# Designing a nanobody against a Listeria grayi acetyltransferase

The target is a GNAT family acetyltransferase from Listeria grayi, possibly just one domain of it.

Target sequence: MEFREAANKIYVVNDSGETIGTASLSFPKPDIFTIDSVVVVEAARGRGLAAKLVELSVIRAIREEKKIVPVCSYAVAQFEKRTDYQLVEAAHL

Starting nanobody, numbered sequentially along the chain: EVQLVESGGGLVQTGDSLRLSCAASGSIFSKYPMAWFRQAPGKQRELVARVRSRGRASYADFAKVRFTISRDTAKQTVYLQMSSLRPEDTAVYYCAVLDLSGSYWGQGTQVTVSS

Structure prediction before any mutation:
């Protein structure tokens, strides 16, 4: 199981190379990106993969010196639960 | 490895000013976001102000007129200048940093504003 990063997503693959979870991102401004969806296949749920995809999105924001607007309900809930994520949260686009 | 130490809290009167300091030890670099949070009794911890790698600051609505965050990279220190203090500003104030390995928090400094 391996986490990978692409321009507009962060995703996780199983040992067969199949994608089992994805955080989809949009970059509407140079210093802000959004987390538009976090999806984990049903068979892989309950392993903390969705929370890890959000965490990796936060790490990407720190690395790229950007802020995040959480859009999808899962990302919003994670940012409400994790007060430390507020350091990279944008209130508005 | 990283330690944050807040100072400058105390008991003050309504309308007073107070400057909080957060000294960082370890290998904190100016590119990581740093922030002040506060927690009043019985309330959730809330963001007060934060400063990004290039010194850009942002503020919670309640803070944007009366509080100023700043960073001194040479001293690895973040400040919160608070003015026109009110009793509702009474809280423990925490400094935080978020780097590539996680978040680090100070132990907090108490600010008490009496009427």
């Amino acid at each position: 199981m391996e986490f990978r990063e692409a321009a507009n997503k962060i995703y996780v693959v199983n040992d067969s190379g199949e994608t089992i979870g994805t955080a989809s991102l949009s970059f509407p401004k140079p210093d802000i990106f959004t987390i538009d969806s976090v999806v984990v296949v049903e068979a892989a749920r309950g392993r903390g993969l969705a929370a890890k995809l959000v965490e990796l999105s936060v790490i990407r924001a720190i690395r790229e010196e950007k802020k995040i607007v959480p859009v999808c309900s899962y990302a919003v809930a994670q940012f409400e639960k994790r007060t430390d994520y507020q350091l990279v949260e944008a209130a508005h686009l | 490895e990283v330690q944050l130490v807040e100072s400058g809290g105390g008991l003050v009167q309504t309308g007073d000013s107070l400057r909080l300091s957060c000294a960082a030890s370890g290998s904190i670099f100016s590119k990581y976001p740093m922030a002040w949070f506060r927690q009043a009794p019985g309330k959730q911890r809330e963001l007060v102000a934060r400063v990004r790698s290039r010194g850009r600051a942002s503020y919670a609505d309640f803070a944007k007129v009366r509080f100023t965050i700043s960073r001194d990279t040479a001293k690895q220190t973040v400040y919160l200048q608070m003015s026109s203090l009110r009793p509702e500003d009474t809280a423990v104030y925490y400094c935080a940093v978020l780097d590539l390995s996680g978040s680090y928090w100070g132990q907090g400094t108490q600010v008490t504003v009496s009427s």

All structures and binding effects here are computed, and only experiments could confirm them.

## Trial 1: R52S

Swapped into the starting sequence, R52S makes little difference to predicted binding and is not kept. In the binder's CDR2, R52 forms a salt bridge with target D31 but also lies against the positive target K67. Serine makes no steady contact, so losing the attraction and the repulsion may roughly cancel.

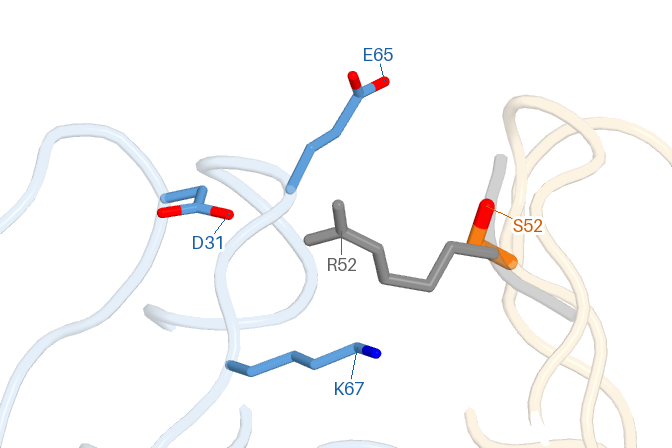
R52S beside target D31, E65 and K67, with the old side chain gray, the new one orange and target residues blue. These views use one predicted model apiece and draw its polar contacts as dashes; the discussion ignores those that don't recur across predictions.

## Trial 2: Y32R + S53D + L98F

Once these changes are introduced, the binder is predicted to be far weaker. In the parent sequence, Y32 (CDR1) and L98 (CDR3) rest on target I62, L98 also meets target L87, and S53 (CDR2) hydrogen-bonds to target E65. The variant has no reliable pose. An aspartate facing glutamate could be responsible, as could disturbed hydrophobic packing.

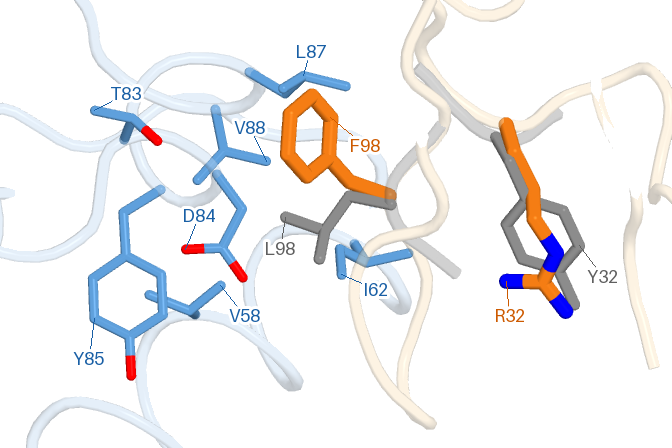
L98F and Y32R overlaid on the earlier pose, near target I62, D84 and L87.

## Trial 3: V97I + L98F + S103F

The modelled interface after these CDR3 changes is much less stable, with no dependable placement. Binder V97 only grazes target L87, but L98 sits against target I62 and L87, and S103 hydrogen-bonds to target D84. Phenylalanine cannot make that bond, and the added bulk may crowd the site.

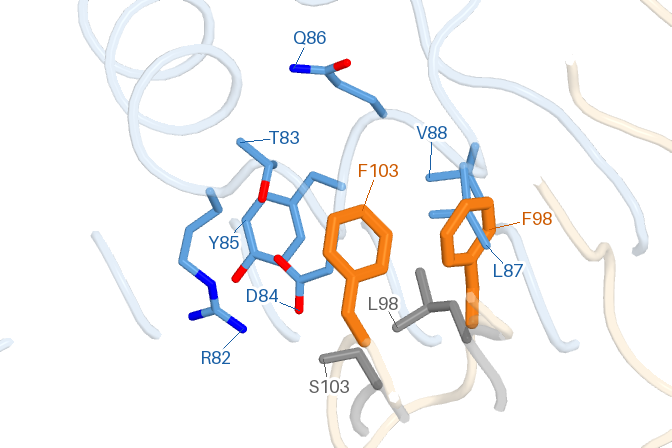
L98F and S103F overlaid on the earlier pose, near target T83, D84 and L87.

## Trial 4: R56K + S101T

This pair enhances predicted affinity and joins the parent sequence. Binder R56 (CDR2) only brushes target D31, and K56 has no lasting contact. Neither serine nor threonine at CDR3 position 101 engages the target steadily, so the contacts do not explain the gain.

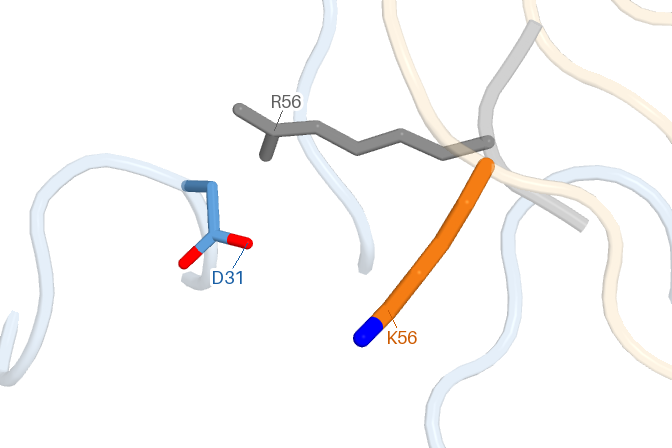
R56K near target D31.

## Trial 5: P33H + L98I

The binder with P33H + L98I is predicted to fall far short of the parent sequence. Binder P33 (CDR1) and L98 both lie on target L87, and the variant finds no convincing pose. Histidine is larger and more polar, while isoleucine branches closer to the backbone, so either might spoil the fit.

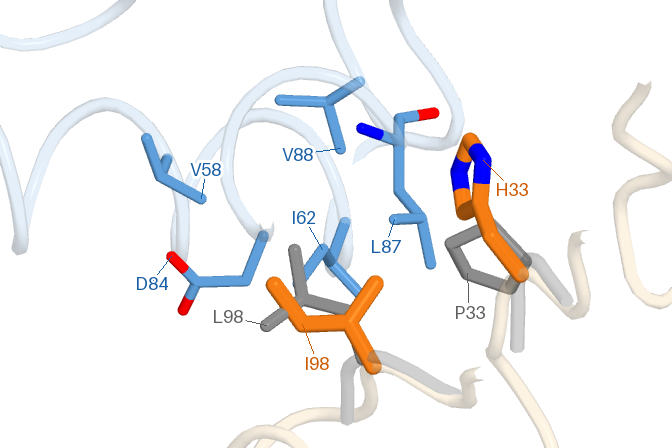
L98I and P33H near target I62, L87 and V88.

## Trial 6: S53R

Swapped into the parent sequence, S53R leaves predicted binding about the same and is not kept. The binder trades a hydrogen bond to target E65 for packing and a salt bridge with that residue. The cost of desolvating and ordering an arginine may offset the charge pairing.

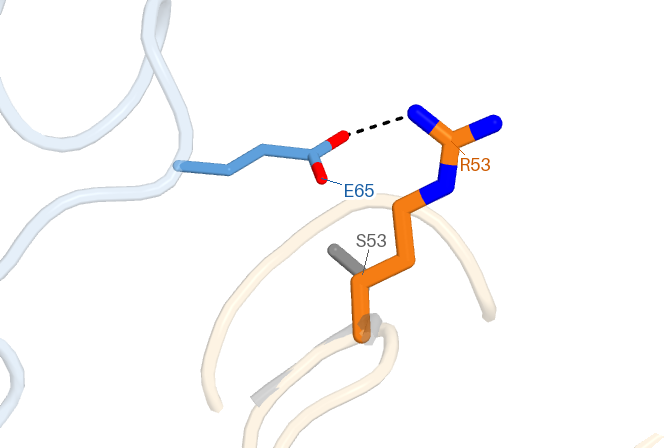
S53R beside target E65.

## Trial 7: P33V

Once P33V is introduced, the binder is predicted to be much tighter, and the change carries forward. Proline touches target L87, whereas valine reaches both I62 and L87. Binder Y32 loses its packing on I62, but binder K31 now lies against target R63 and E65 and hydrogen-bonds to the R63 backbone. Valine plausibly fills the hydrophobic patch better while letting CDR1 resettle.

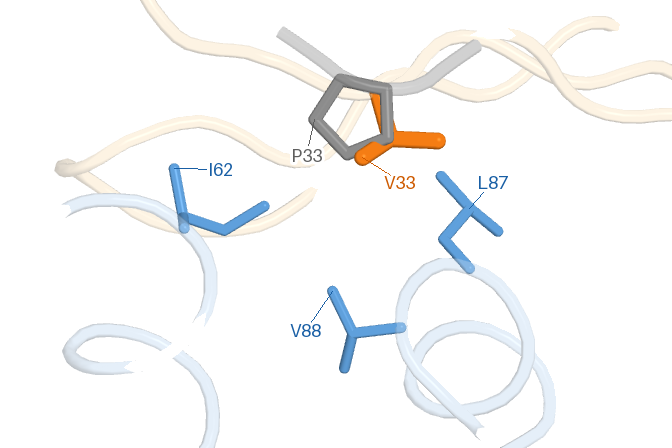
P33V with target I62, L87 and V88.

## Trial 8: L100F

The computed interface after L100F is far less stable. The binder's CDR3 leucine rests on helical target residues I62 and R63, while phenylalanine only skims I59 and I62. The rigid ring apparently cannot settle against this helix.

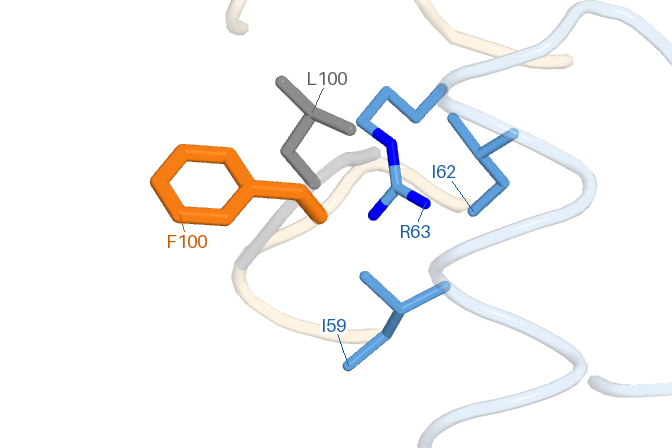
L100F beside target I59, I62 and R63.

## Trial 9: K31M + R50V + S103E

This combination sharply reduces predicted affinity and leaves no credible pose. It removes the binder side chains that hydrogen-bond to the backbone of target R63 (K31), the backbone of target Q86 and E89 (R50, in CDR2), and target D84 (S103). It also puts a glutamate near that aspartate. Any of these could contribute.

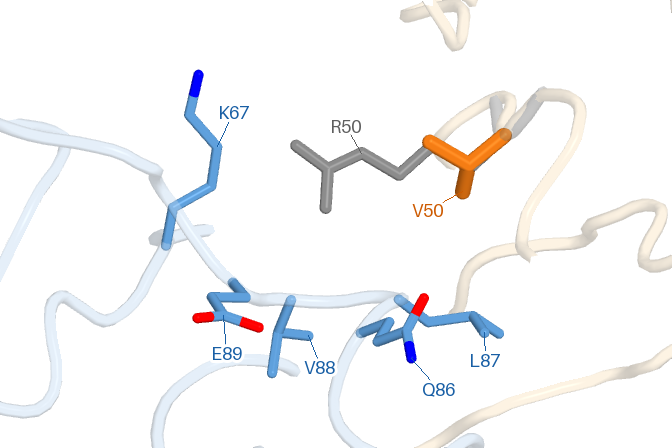
R50V overlaid on the earlier pose, near target K67, Q86, L87 and E89.

## Trial 10: Y32V + V33I + R52Y

The binder with these changes is predicted to underperform the parent sequence by a wide margin. Binder position 32 hardly touches target I62 either way. I33 meets target L87 and V88 instead of I62 and L87, and binder L98 loses V88. Binder R52, by now lying on target E65 and hydrogen-bonding to the K66 backbone, gives way to a tyrosine resting on K67. Both rearrangements may be costly.

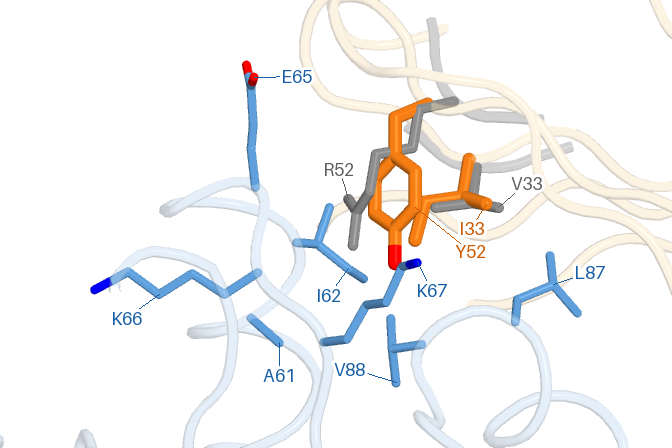
R52Y and V33I near target I62, E65, K66, K67, L87 and V88.

## Trial 11: R52I

Swapped into the parent sequence, R52I impairs predicted binding. Isoleucine loses the bond to the target K66 backbone and scarcely reaches E65, and binder K31 loses its bond to target R63. New contacts, including binder S53 bonding to E65, seem not to compensate. Position 52 appears to matter more now than in the starting pose, where serine was tolerated.

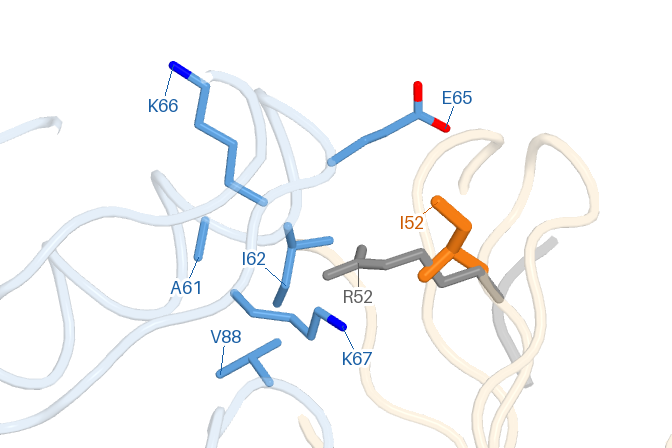
R52I near target E65, K66 and K67.

## Trial 12: R52F + R54S + D99T

Once these changes are introduced, the binder is predicted to be much tighter, and all three enter the parent sequence. Binder F52 spreads across target E65, K66 and V88. In the same loop, R54 has no steady contact, whereas S54 hydrogen-bonds to target E65 through both backbone and side chain. Binder position 99 (CDR3) stays marginal.

Binder K56 also gains a bond to the target E65 backbone, though binder R50 loses its bond to Q86. A closer CDR2 fit is the likely benefit, but no single change can take the credit.

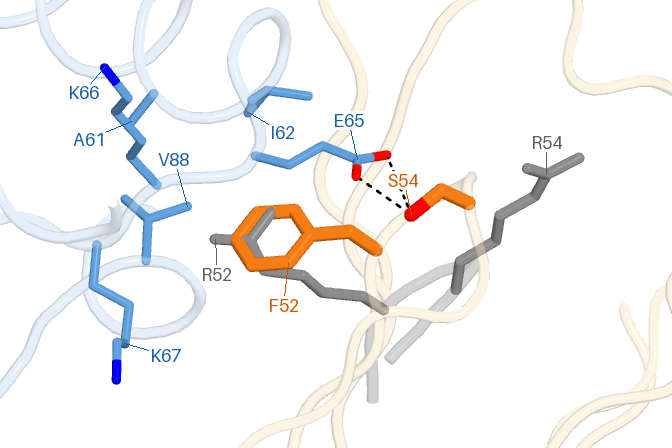
R52F and R54S with target E65, K66 and V88.

## Trial 13: S103I

The modelled interface after S103I is less stable. Isoleucine still touches target D84 but cannot hydrogen-bond to it, which probably leaves the carboxylate less well satisfied. Binder K31 also loses its bond to target R63, and framework W105 loses contact with target T83.

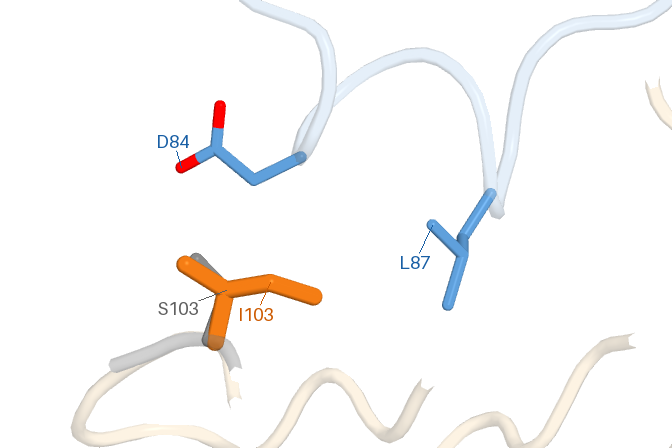
S103I beside target D84 and L87.

## Trial 14: S103N

S103N greatly reduces predicted affinity, and no trustworthy pose emerges. Asparagine can donate a hydrogen bond, so polarity alone seems insufficient. The binder's contact with target D84 probably depends on serine's small size and hydroxyl placement together.

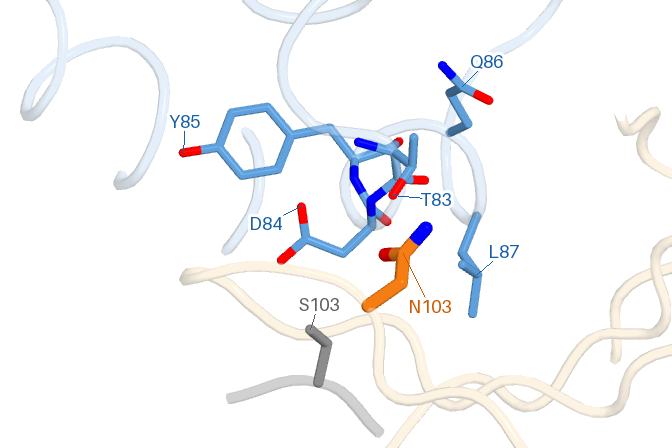
S103N overlaid on the earlier pose, near target T83, D84 and L87.

## Trial 15: A96L

The binder with A96L is expected to underperform the parent sequence. Both side chains at this CDR3 position touch target L87, but with leucine, binder W105 loses L87 and binder K31 loses its bond to target R63. Despite new contacts with target T83 and E65, the extra bulk seems to displace useful neighbors.

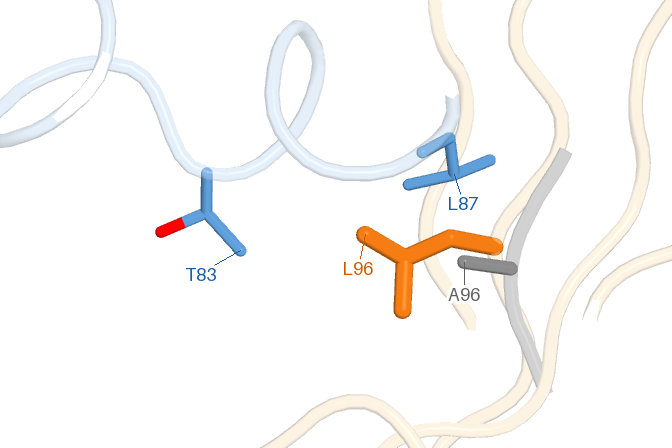
A96L near target T83 and L87.

## Trial 16: F52L + S53P + L98T

Swapped into the parent sequence, these changes severely impair predicted binding, leaving the pose uncertain. The binder loses the ring covering target E65, K66 and V88, and the leucine lying on target I62, D84 and L87. Proline also lacks the backbone NH that S53 could use to bond to E65. The individual effects cannot be separated.

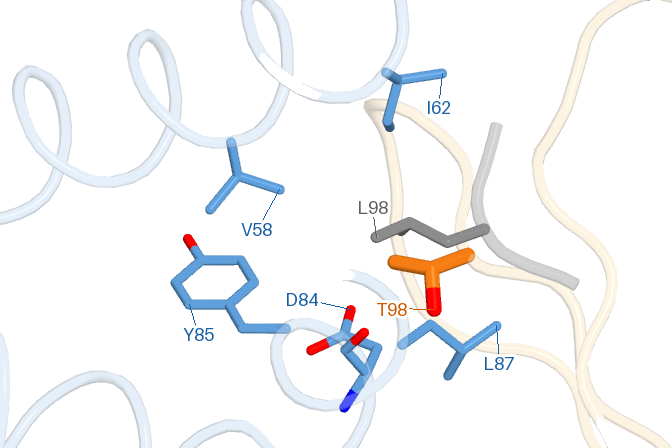
L98T overlaid on the earlier pose, near target I62, D84 and L87.

## Trial 17: A35D + R50G

Once this pair is introduced, the binder is predicted to be far weaker, without a well-defined pose. Binder A35 (CDR1) touches target L87, so aspartate would place a charge against a hydrophobic side chain. Glycine removes binder R50's packing on target K67 and L87 and its bonds to the L87 and E89 backbone. Either could be damaging.

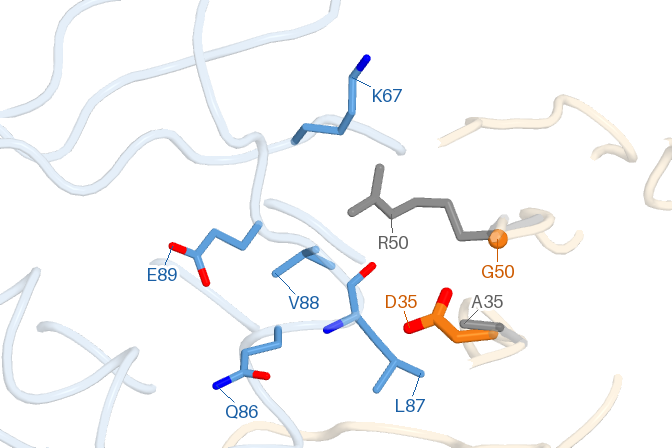
R50G and A35D overlaid on the earlier pose, near target K67, L87 and E89.

## Trial 18: K31R + L100V

The modelled interface after this pair is about as stable as before, so the parent sequence stays. Binder R31 still lies on target R63 but exchanges the backbone bond for a salt bridge with target E65. Binder V100 rests on target I59 instead of I62. These may be even trades, or a gain may mask a loss.

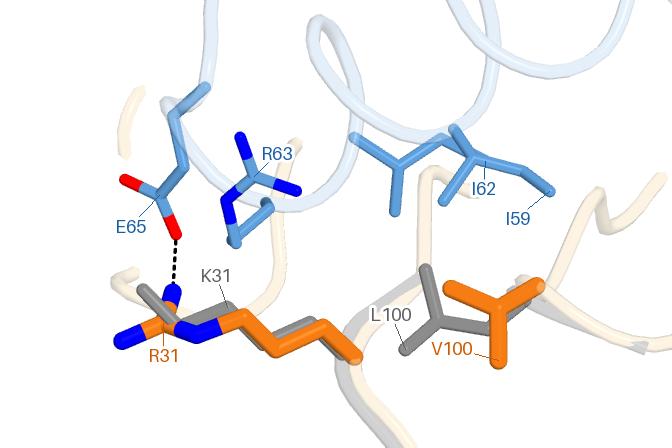
K31R and L100V with target I59, I62, R63 and E65.

## What the predictions favor

The best design comes from trial 12 and carries P33V + R52F + R54S + R56K + D99T + S101T. It has a confidently modelled interface and is predicted to bind far better than the start.

Final sequence: EVQLVESGGGLVQTGDSLRLSCAASGSIFSKYVMAWFRQAPGKQRELVARVFSSGKASYADFAKVRFTISRDTAKQTVYLQMSSLRPEDTAVYYCAVLTLTGSYWGQGTQVTVSS

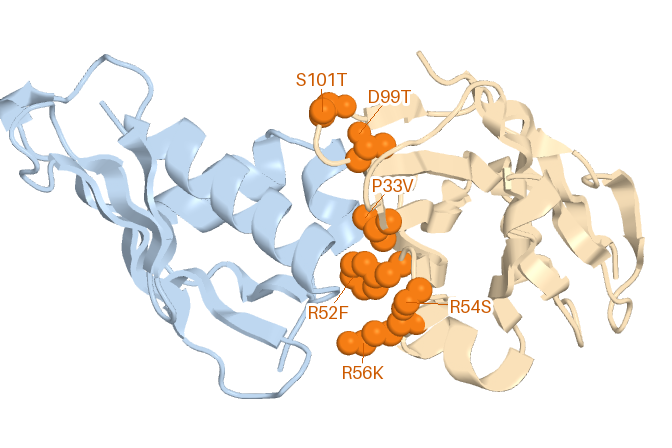
The final complex, with the target pale blue, the binder pale orange and side chains that differ from the start as orange spheres.

The predictions favor a snug hydrophobic fit around target L87 and I62. Binder V33, A35, F37, A96, L98 and W105 surround L87, while L98 and L100 cover I62. Valine at 33 is the clearest single improvement. Every variant replacing L98 fares much worse, although each carries other changes too.

Around target E65, the favored CDR2 combines phenylalanine at 52 with serines at 53 and 54 and lysine at 56 for hydrogen bonding. Elsewhere, the models favor long basic side chains at binder 31 and 50, which reach the target backbone at R63 and at L87 and E89, and a small hydroxyl from binder S103 facing target D84.

The predictions argue against extra bulk at binder 96 and 100, isoleucine at 52, and replacing S103. Acidic residues facing target E65, D84 or L87 also look risky, though they appear only in combinations. Variants that add a salt bridge to E65 bring no net predicted gain, so close fit and well-placed hydrogen bonds look more valuable here than extra charge pairing.